# Nanobody mutations against a cyanobacterial PIN domain protein

The target is a PIN domain-containing protein from Cyanophyceae, possibly represented here by a single domain.

Target sequence: MSAIVFDSSVVIAILKQERGFESAESSLSDALISTVNLSEVSTYLARNSVPSDTIQEVLANFPIQVVPFDESLAIQAGCLYSSCKHLGLSLGDRACLALAMSRKRTVLTADKVWSKLDLGITIQVLR

Starting nanobody, numbered sequentially along the chain: QVQLQESGGGLVQPGGSLRLSCAASGTKIGLKGMGWYRQAPGKERELVASISLLGDTKYAESVEGRFTISRDNVKNTLYLQMNSLKPEDTAMYYCRDSLTQSWGQGTQVTVSS

Folding the sequences together gives this model.
Amino acid sequence: MSAIVFDSSVVIAILKQERGFESAESSLSDALISTVNLSEVSTYLARNSVPSDTIQEVLANFPIQVVPFDESLAIQAGCLYSSCKHLGLSLGDRACLALAMSRKRTVLTADKVWSKLDLGITIQVLR
Amino acid sequence: QVQLQESGGGLVQPGGSLRLSCAASGTKIGLKGMGWYRQAPGKERELVASISLLGDTKYAESVEGRFTISRDNVKNTLYLQMNSLKPEDTAMYYCRDSLTQSWGQGTQVTVSS
Repeated sequence: MSAIVFDSSVVIAILKQERGFESAESSLSDALISTVNLSEVSTYLARNSVPSDTIQEVLANFPIQVVPFDESLAIQAGCLYSSCKHLGLSLGDRACLALAMSRKRTVLTADKVWSKLDLGITIQVLR
Repeated sequence: QVQLQESGGGLVQPGGSLRLSCAASGTKIGLKGMGWYRQAPGKERELVASISLLGDTKYAESVEGRFTISRDNVKNTLYLQMNSLKPEDTAMYYCRDSLTQSWGQGTQVTVSS
């Protein structure tokens, strides 16, 4: 049981080959990502002028397990608002956290601010 | 399945140049990050140069200014231009597809007088 939930920032770090991406890359085949965070990754590529067909091909070949953001997870993400408000976390951030809490899994993020959260799950920051 | 084939290594004198090639099949090198690594005897593989999906390049400090990574997406080939070679550049050089964690078999570069 080594699956880790990835924040979109981690996937983007892998795509950019940012410092520290190698450790996230080694966990990639066992990692989970919410469809909300997948949409954020797609947005990043689109903002960098990557054509739609290429975005689809890149993501189809990315060896990460995609988890649908269903009604239950959507409500859980909403319920996290008060716990996350003081840190400015977005809906996408809360979708990631909701998935991790639902599956009782560790979250990996590139954003140090998440280390200030106290949600009863392990949060690792990509360095 | 992904196949990576390095070529272009050899014996060269200090100060010389070599151009390494990595021909890829079963993957599109333009859709992901790619890198060159090297391994000297008794040492771990180390990153030499990488190129991201968007074309951003990074280099190990020891080779910056001397080595240039590039790619030809039409030929599906990754390159490493190595100039001003030094004896400490002697190693087996490997190309790597970061997403599939695939490696080539390597090409030996030997820099000696």

All structures and effects below were computed, and none has been confirmed by experiment.

## 1. G33→D

G33→D was predicted to destabilize the complex relative to the baseline (the best design so far, here the starting nanobody). The CDR1 glycine had only grazed target Q17, and the mutant could not be placed reliably on the target. There may be little room here for a side chain, particularly a charged one.

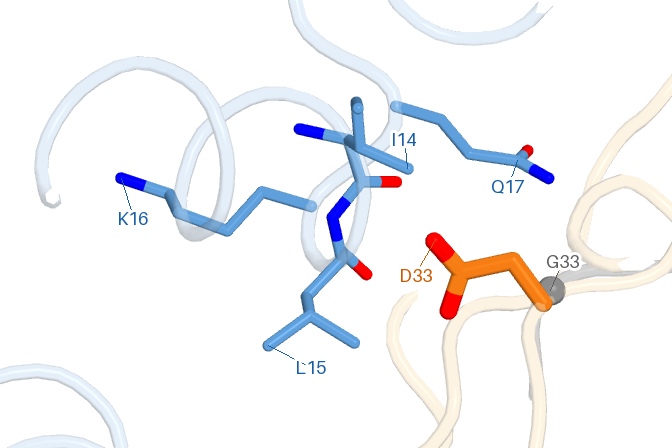
G33→D near target I14, L15, K16 and Q17, with the old side chain in gray, the new one in orange and target residues in blue. These views use one predicted model apiece and draw its polar contacts as dashes; some don't hold up in repeat predictions, and the text doesn't count them.

## 2. I51→N

I51→N was predicted to be tolerated, and the baseline was kept. In CDR2, the isoleucine's faint contact with target Q17 became a hydrogen bond involving the backbone. Such a bond need not depend on the side chain, and it brought no evident benefit.

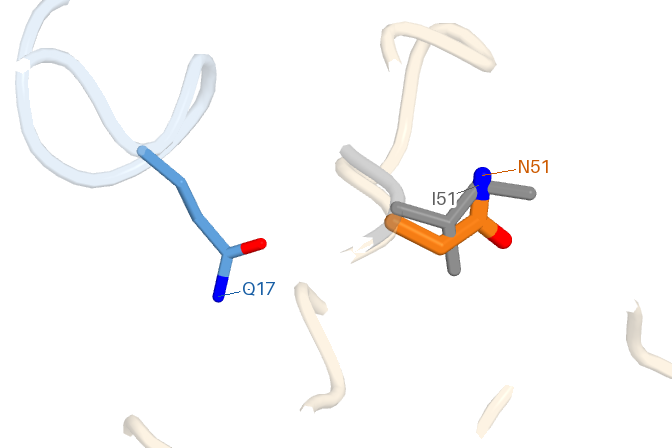
I51→N beside target Q17.

## 3. L53→P

With L53→P, predicted affinity fell. The CDR2 leucine had rested against target V58, whereas the proline mutant had no dependable binding mode. Proline shortens the hydrophobic reach, restricts the backbone and removes its NH, and any of these could have mattered.

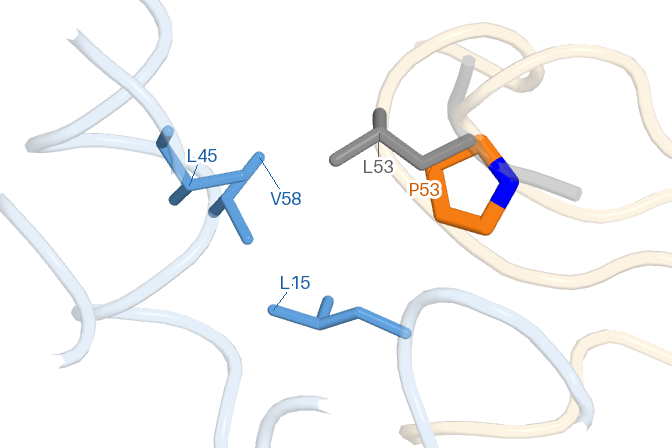
L53→P with target L15, L45 and V58.

## 4. K58→W

K58→W was predicted to stabilize the complex greatly, and it became the baseline. The CDR2 lysine had donated a hydrogen bond to the backbone of target Q17. Tryptophan instead lay against target R19, which framework L47 now contacted too. An indole ring suits an arginine's flat, cationic end, and removing a positive charge nearby may also have helped. The gain came despite CDR3 losing its R96 salt bridge to target E25 and its Q101 hydrogen bond to that residue's backbone.

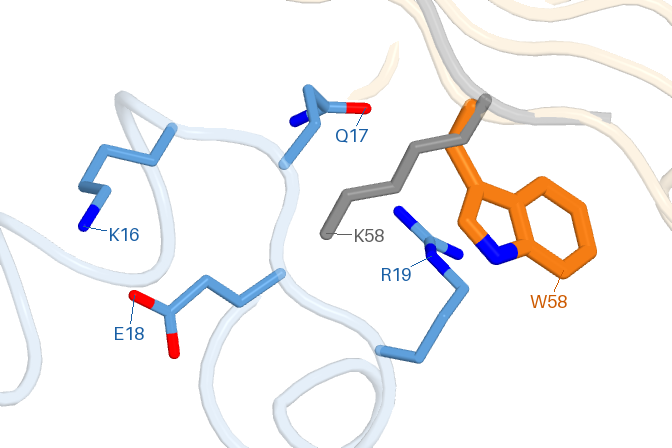
K58→W with target K16, Q17, E18 and R19.

## 5. T100→W

The predicted effect of T100→W was negative. The CDR3 threonine had made no consistent contact, and tryptophan only brushed target N61 and P63. The contacts do not explain the loss, although the large ring evidently found little to bury itself against.

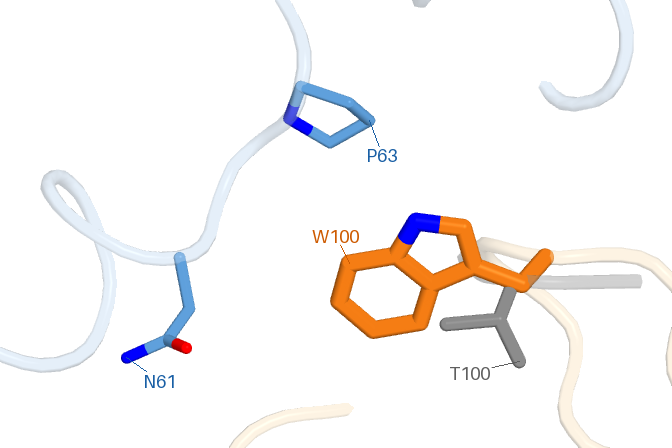
T100→W near target N61 and P63.

## 6. L31→V/L99→N

The L31→V/L99→N mutant was predicted to bind much worse. L31 in CDR1 had leaned on target E57 and V58, and L99 in CDR3 on target F62. With one shortened and the other made polar, no convincing complex emerged. Both mutations plausibly weakened hydrophobic contact, but their shares could not be separated.

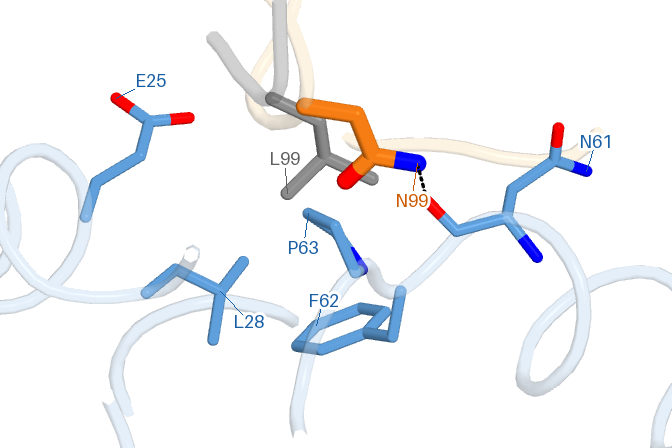
L99→N, from the double mutant, with target E25, L28, N61, F62 and P63.

## 7. S52→P

S52→P was predicted to be highly damaging. The CDR2 serine had sat against target K16 and Q17, and with proline the nanobody's position became uncertain. A rigid ring may fit poorly where the loop runs so close to the target.

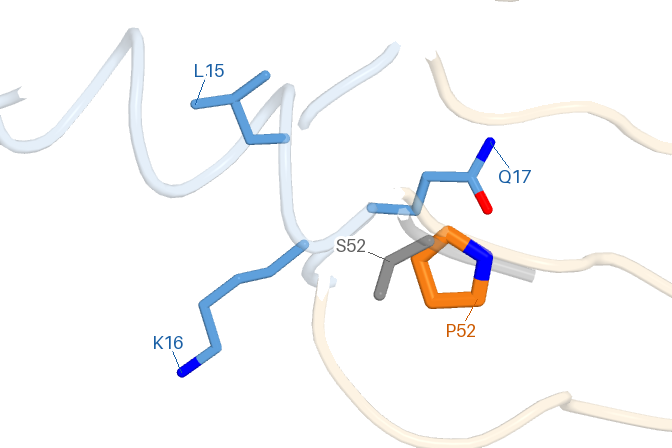
S52→P with target L15, K16 and Q17.

## 8. L99→A

Predicted affinity fell sharply with L99→A. Trimming the CDR3 leucine that met target F62 left no reliable docking. As a single mutation, this showed that the position mattered in its own right, probably because a methyl group covers too little of the hydrophobic surface there.

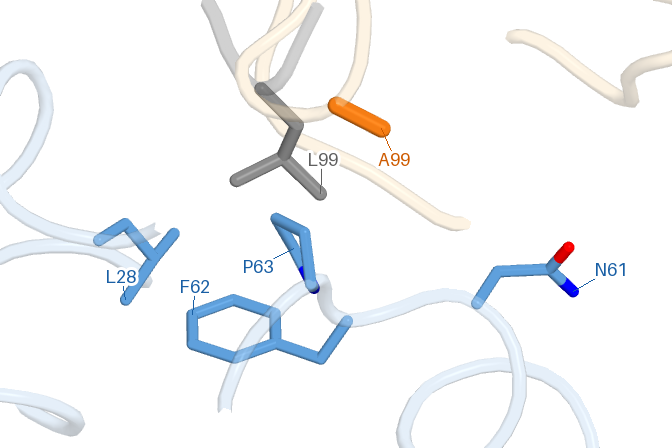
L99→A with target L28, N61, F62 and P63.

## 9. S98→L

S98→L was predicted to destabilize the complex severely. The CDR3 serine had nestled against target E25 and formed a hydrogen bond with it, while the mutant's placement was unresolved. Leucine cannot replace that bond and would likely crowd the carboxylate with nonpolar bulk.

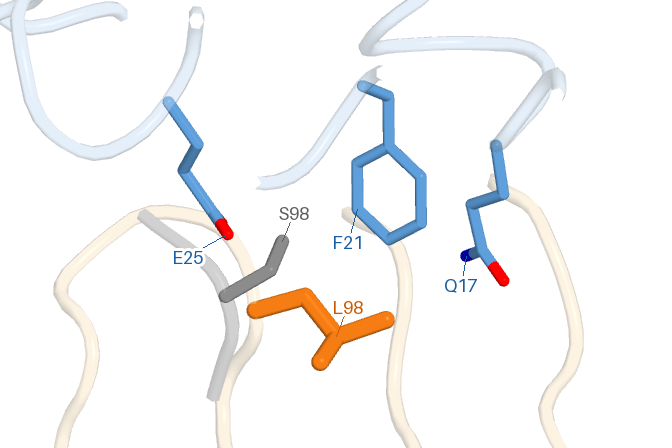
S98→L with target Q17, F21 and E25.

## 10. L99→P

L99→P was predicted to be advantageous and joined K58→W in the baseline. Proline kept the contact with target F62 and added target P63. Binder R96 regained its salt bridge to target E25, and binder Q101 again touched that glutamate and hydrogen-bonded to its backbone. Meanwhile, binder L47 and L53 lost contact with target R19 and V58, respectively. The ring may have supplied the nonpolar surface that alanine lacked while holding CDR3 in a suitable shape.

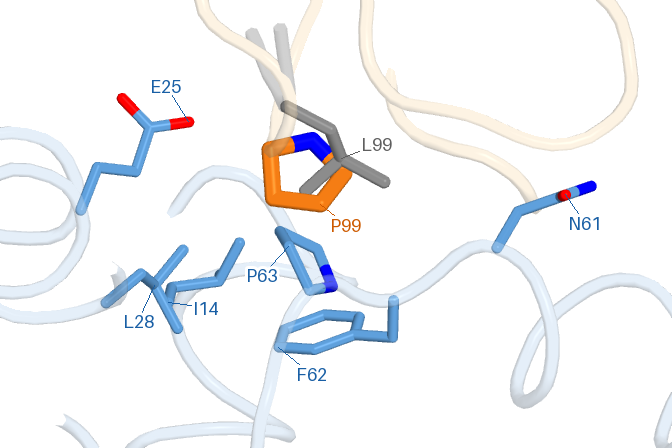
L99→P with target I14, E25, L28, N61, F62 and P63.

## 11. S50→D/L54→Y

For S50→D/L54→Y, the predicted effect was strongly negative. In CDR2, S50 had skimmed target Q17 and L54 had fitted against target Y44 and N48. The mutant gave no trustworthy arrangement. A charge close to the interface or an oversized ring could have been responsible, but neither was tested alone.

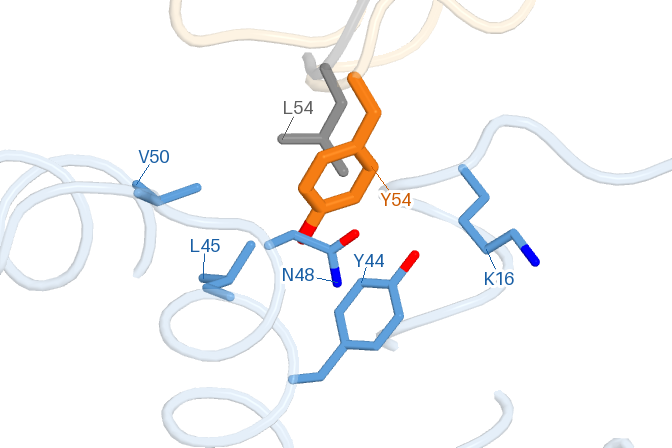
L54→Y, from the double mutant, with target K16, Y44, L45, N48 and V50.

## 12. D56→E

D56→E left predicted affinity essentially unchanged and was not retained. The CDR2 aspartate had no steady partner, and the longer glutamate just reached target K16 and Y44. Binder K28 and L53 picked up contacts with target E57 and V58, respectively, without a net gain.

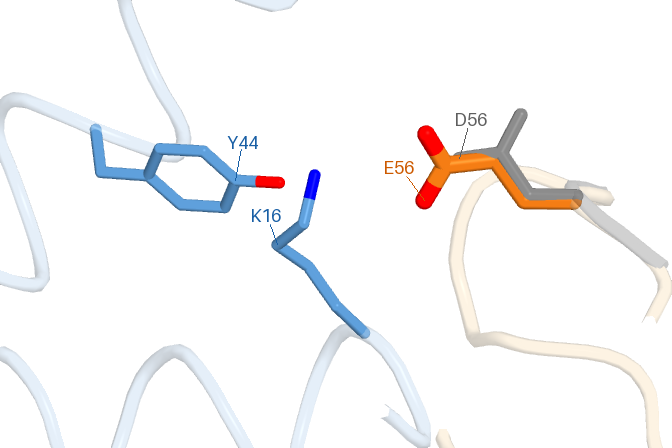
D56→E near target K16 and Y44.

## 13. S52→V

The S52→V mutant was predicted to bind far worse. Valine kept serine's contact with target K16 and added target Q17, while binder L53 returned to target V58. Target Q17 gained a hydrogen bond from binder S50 but lost the one from binder S98. These changes hardly account for so large a drop, though, as with proline, extra bulk near the backbone may have been the problem.

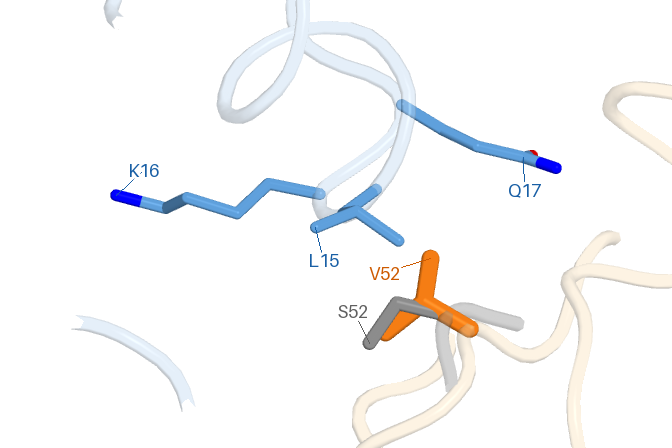
S52→V with target L15, K16 and Q17.

## 14. S52→W/P99→I

S52→W/P99→I was predicted to be very damaging. Binder S52 had touched target K16, and binder P99 had met target F62 and P63. The mutant did not settle into a credible complex. Tryptophan fitted the pattern of larger residues faring badly at 52, so this result said little about isoleucine at 99.

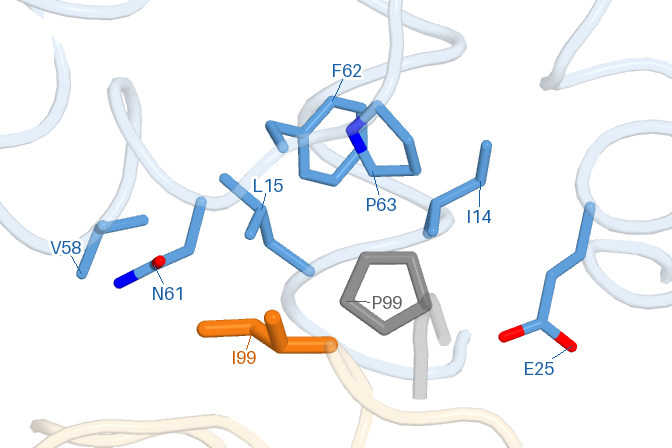
P99→I, from the double mutant, with target I14, L15, E25, V58, N61, F62 and P63.

## 15. S52→G/Q101→R

Predicted affinity rose with S52→G/Q101→R, and both mutations entered the baseline. Where serine had pressed on target K16, glycine lightly touched target L15, K16 and Q17. Neighboring binder L53 gained a backbone-to-backbone hydrogen bond with target L15, and binder S50 and K28 gained contacts with target Q17 and E57, respectively. In CDR3, arginine stayed against target E25 but lacked glutamine's hydrogen bond to its backbone.

Glycine may have let CDR2 approach more closely, and arginine's charge may have suited the glutamate. Neither mutation could be credited separately.

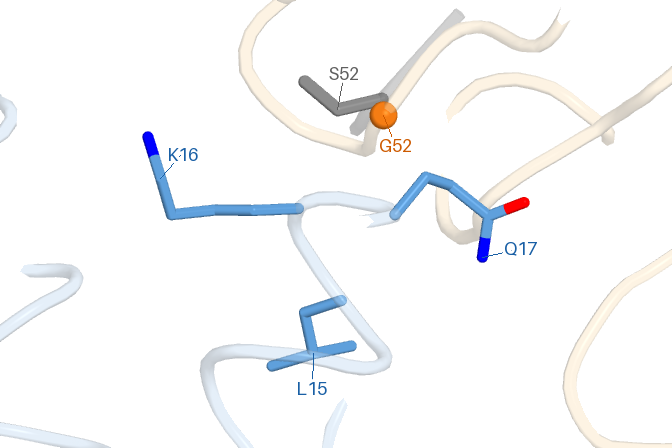
S52→G, from the double mutant, with target L15, K16 and Q17.

## 16. D56→W/W58→D

D56→W/W58→D was predicted to destabilize the complex. In this baseline, binder D56 formed a salt bridge with target K16, which tryptophan traded for contact with K16 and Y44. Binder W58 had covered target R19, but aspartate found no lasting partner, and framework L47 lost target F21. Given the earlier gain from W58, losing that ring was a likely contributor, and an opposite charge near R19 did not rescue the pair.

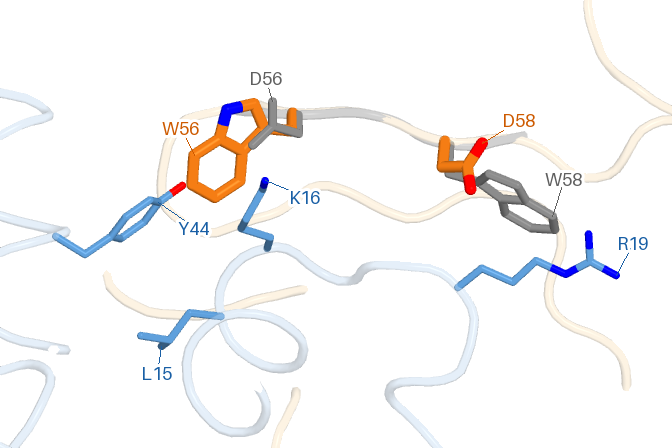
D56→W/W58→D with target L15, K16, R19 and Y44.

## 17. D56→E

On the updated baseline, D56→E was predicted to be tolerated, with no advantage, so aspartate stayed. Glutamate still touched target K16 but no longer formed the salt bridge. This suggested that the ion pair contributed little.

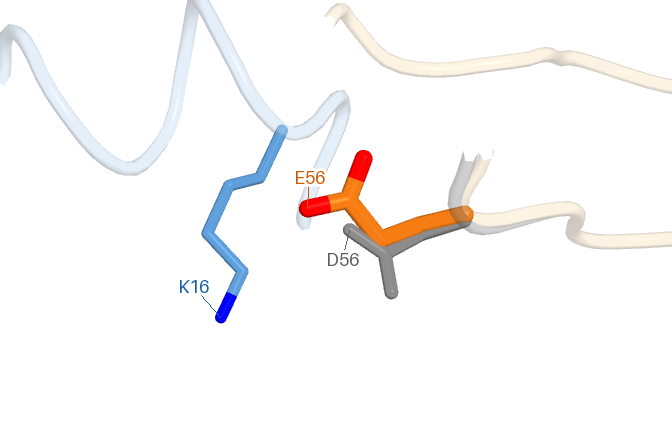
D56→E beside target K16.

## 18. L54→Q/S98→Y

With L54→Q/S98→Y, predicted affinity dropped steeply. Binder L54 had lain against target Y44 and N48, and binder S98 had hydrogen-bonded to target Q17 and E25. No well-defined complex was obtained. Tyrosine may have been too large for the serine's site, as leucine seemed to be, but the polar glutamine at 54 could also have contributed.

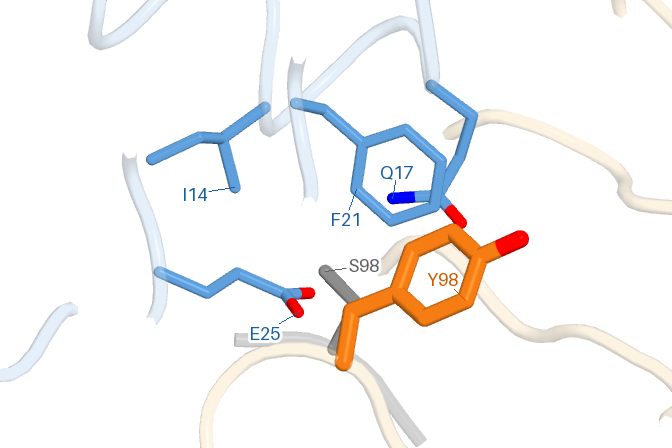
S98→Y, with the double mutant overlaid on the baseline's pose, near target I14, Q17, F21 and E25.

## 19. G33→S/P99→S

The G33→S/P99→S mutant was predicted to bind much worse, and the baseline stood. Binder G33 had lain just within reach of target L15 and Q17, while binder P99 had sat among target I14, L28, F62 and P63. The mutant's docking was indeterminate. Either mutation could explain this, since adding a side chain at 33 and using a small one at 99 had each been unfavorable before.

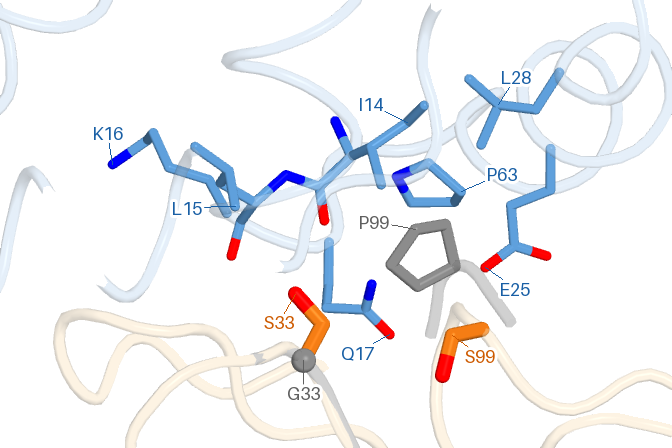
G33→S/P99→S, overlaid on the baseline's pose, with target I14, L15, K16, Q17, E25, L28 and P63.

## The resulting design

The best design was mutant 15, which carried S52→G/K58→W/L99→P/Q101→R. It was predicted to bind far better than the starting nanobody, and its interface was modelled with confidence.

Final sequence: QVQLQESGGGLVQPGGSLRLSCAASGTKIGLKGMGWYRQAPGKERELVASIGLLGDTWYAESVEGRFTISRDNVKNTLYLQMNSLKPEDTAMYYCRDSPTRSWGQGTQVTVSS

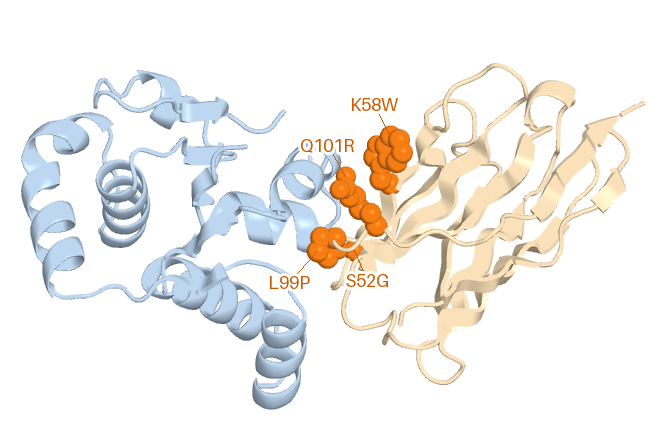
The whole final complex, with the target in pale blue, the binder in pale orange and the side chains that differ from the start as orange spheres.

## What the target wants from a binder

The predictions favor an aromatic ring at binder position 58, against target R19, and a compact nonpolar ring at 99, where proline met target I14, L28, F62 and P63. They also favor keeping leucine at 53, which lay against target L15, L45 and V58. Binder L31 (on target E57 and V58) and L54 (on target Y44 and N48) extended the nonpolar contact, although they were only changed in double mutants.

Around target Q17 and E25, the predictions favor a small hydrogen-bonding residue at binder position 98, with R96 and R101 beside the glutamate. Further polar contacts joined binder K28 to target E57, Y37 to target E22 and S50 to target R19, but none was tested in isolation. Near the target's L15–Q17 stretch, small residues fared best: glycine at 33, and serine or glycine at 52.

The modelled outcomes argue against added bulk at binder positions 33, 52 and 98, proline at 52 or 53, alanine at 99 and tryptophan at 100. Asparagine at 51 and glutamate at 56 were predicted to be tolerated but offered no gain.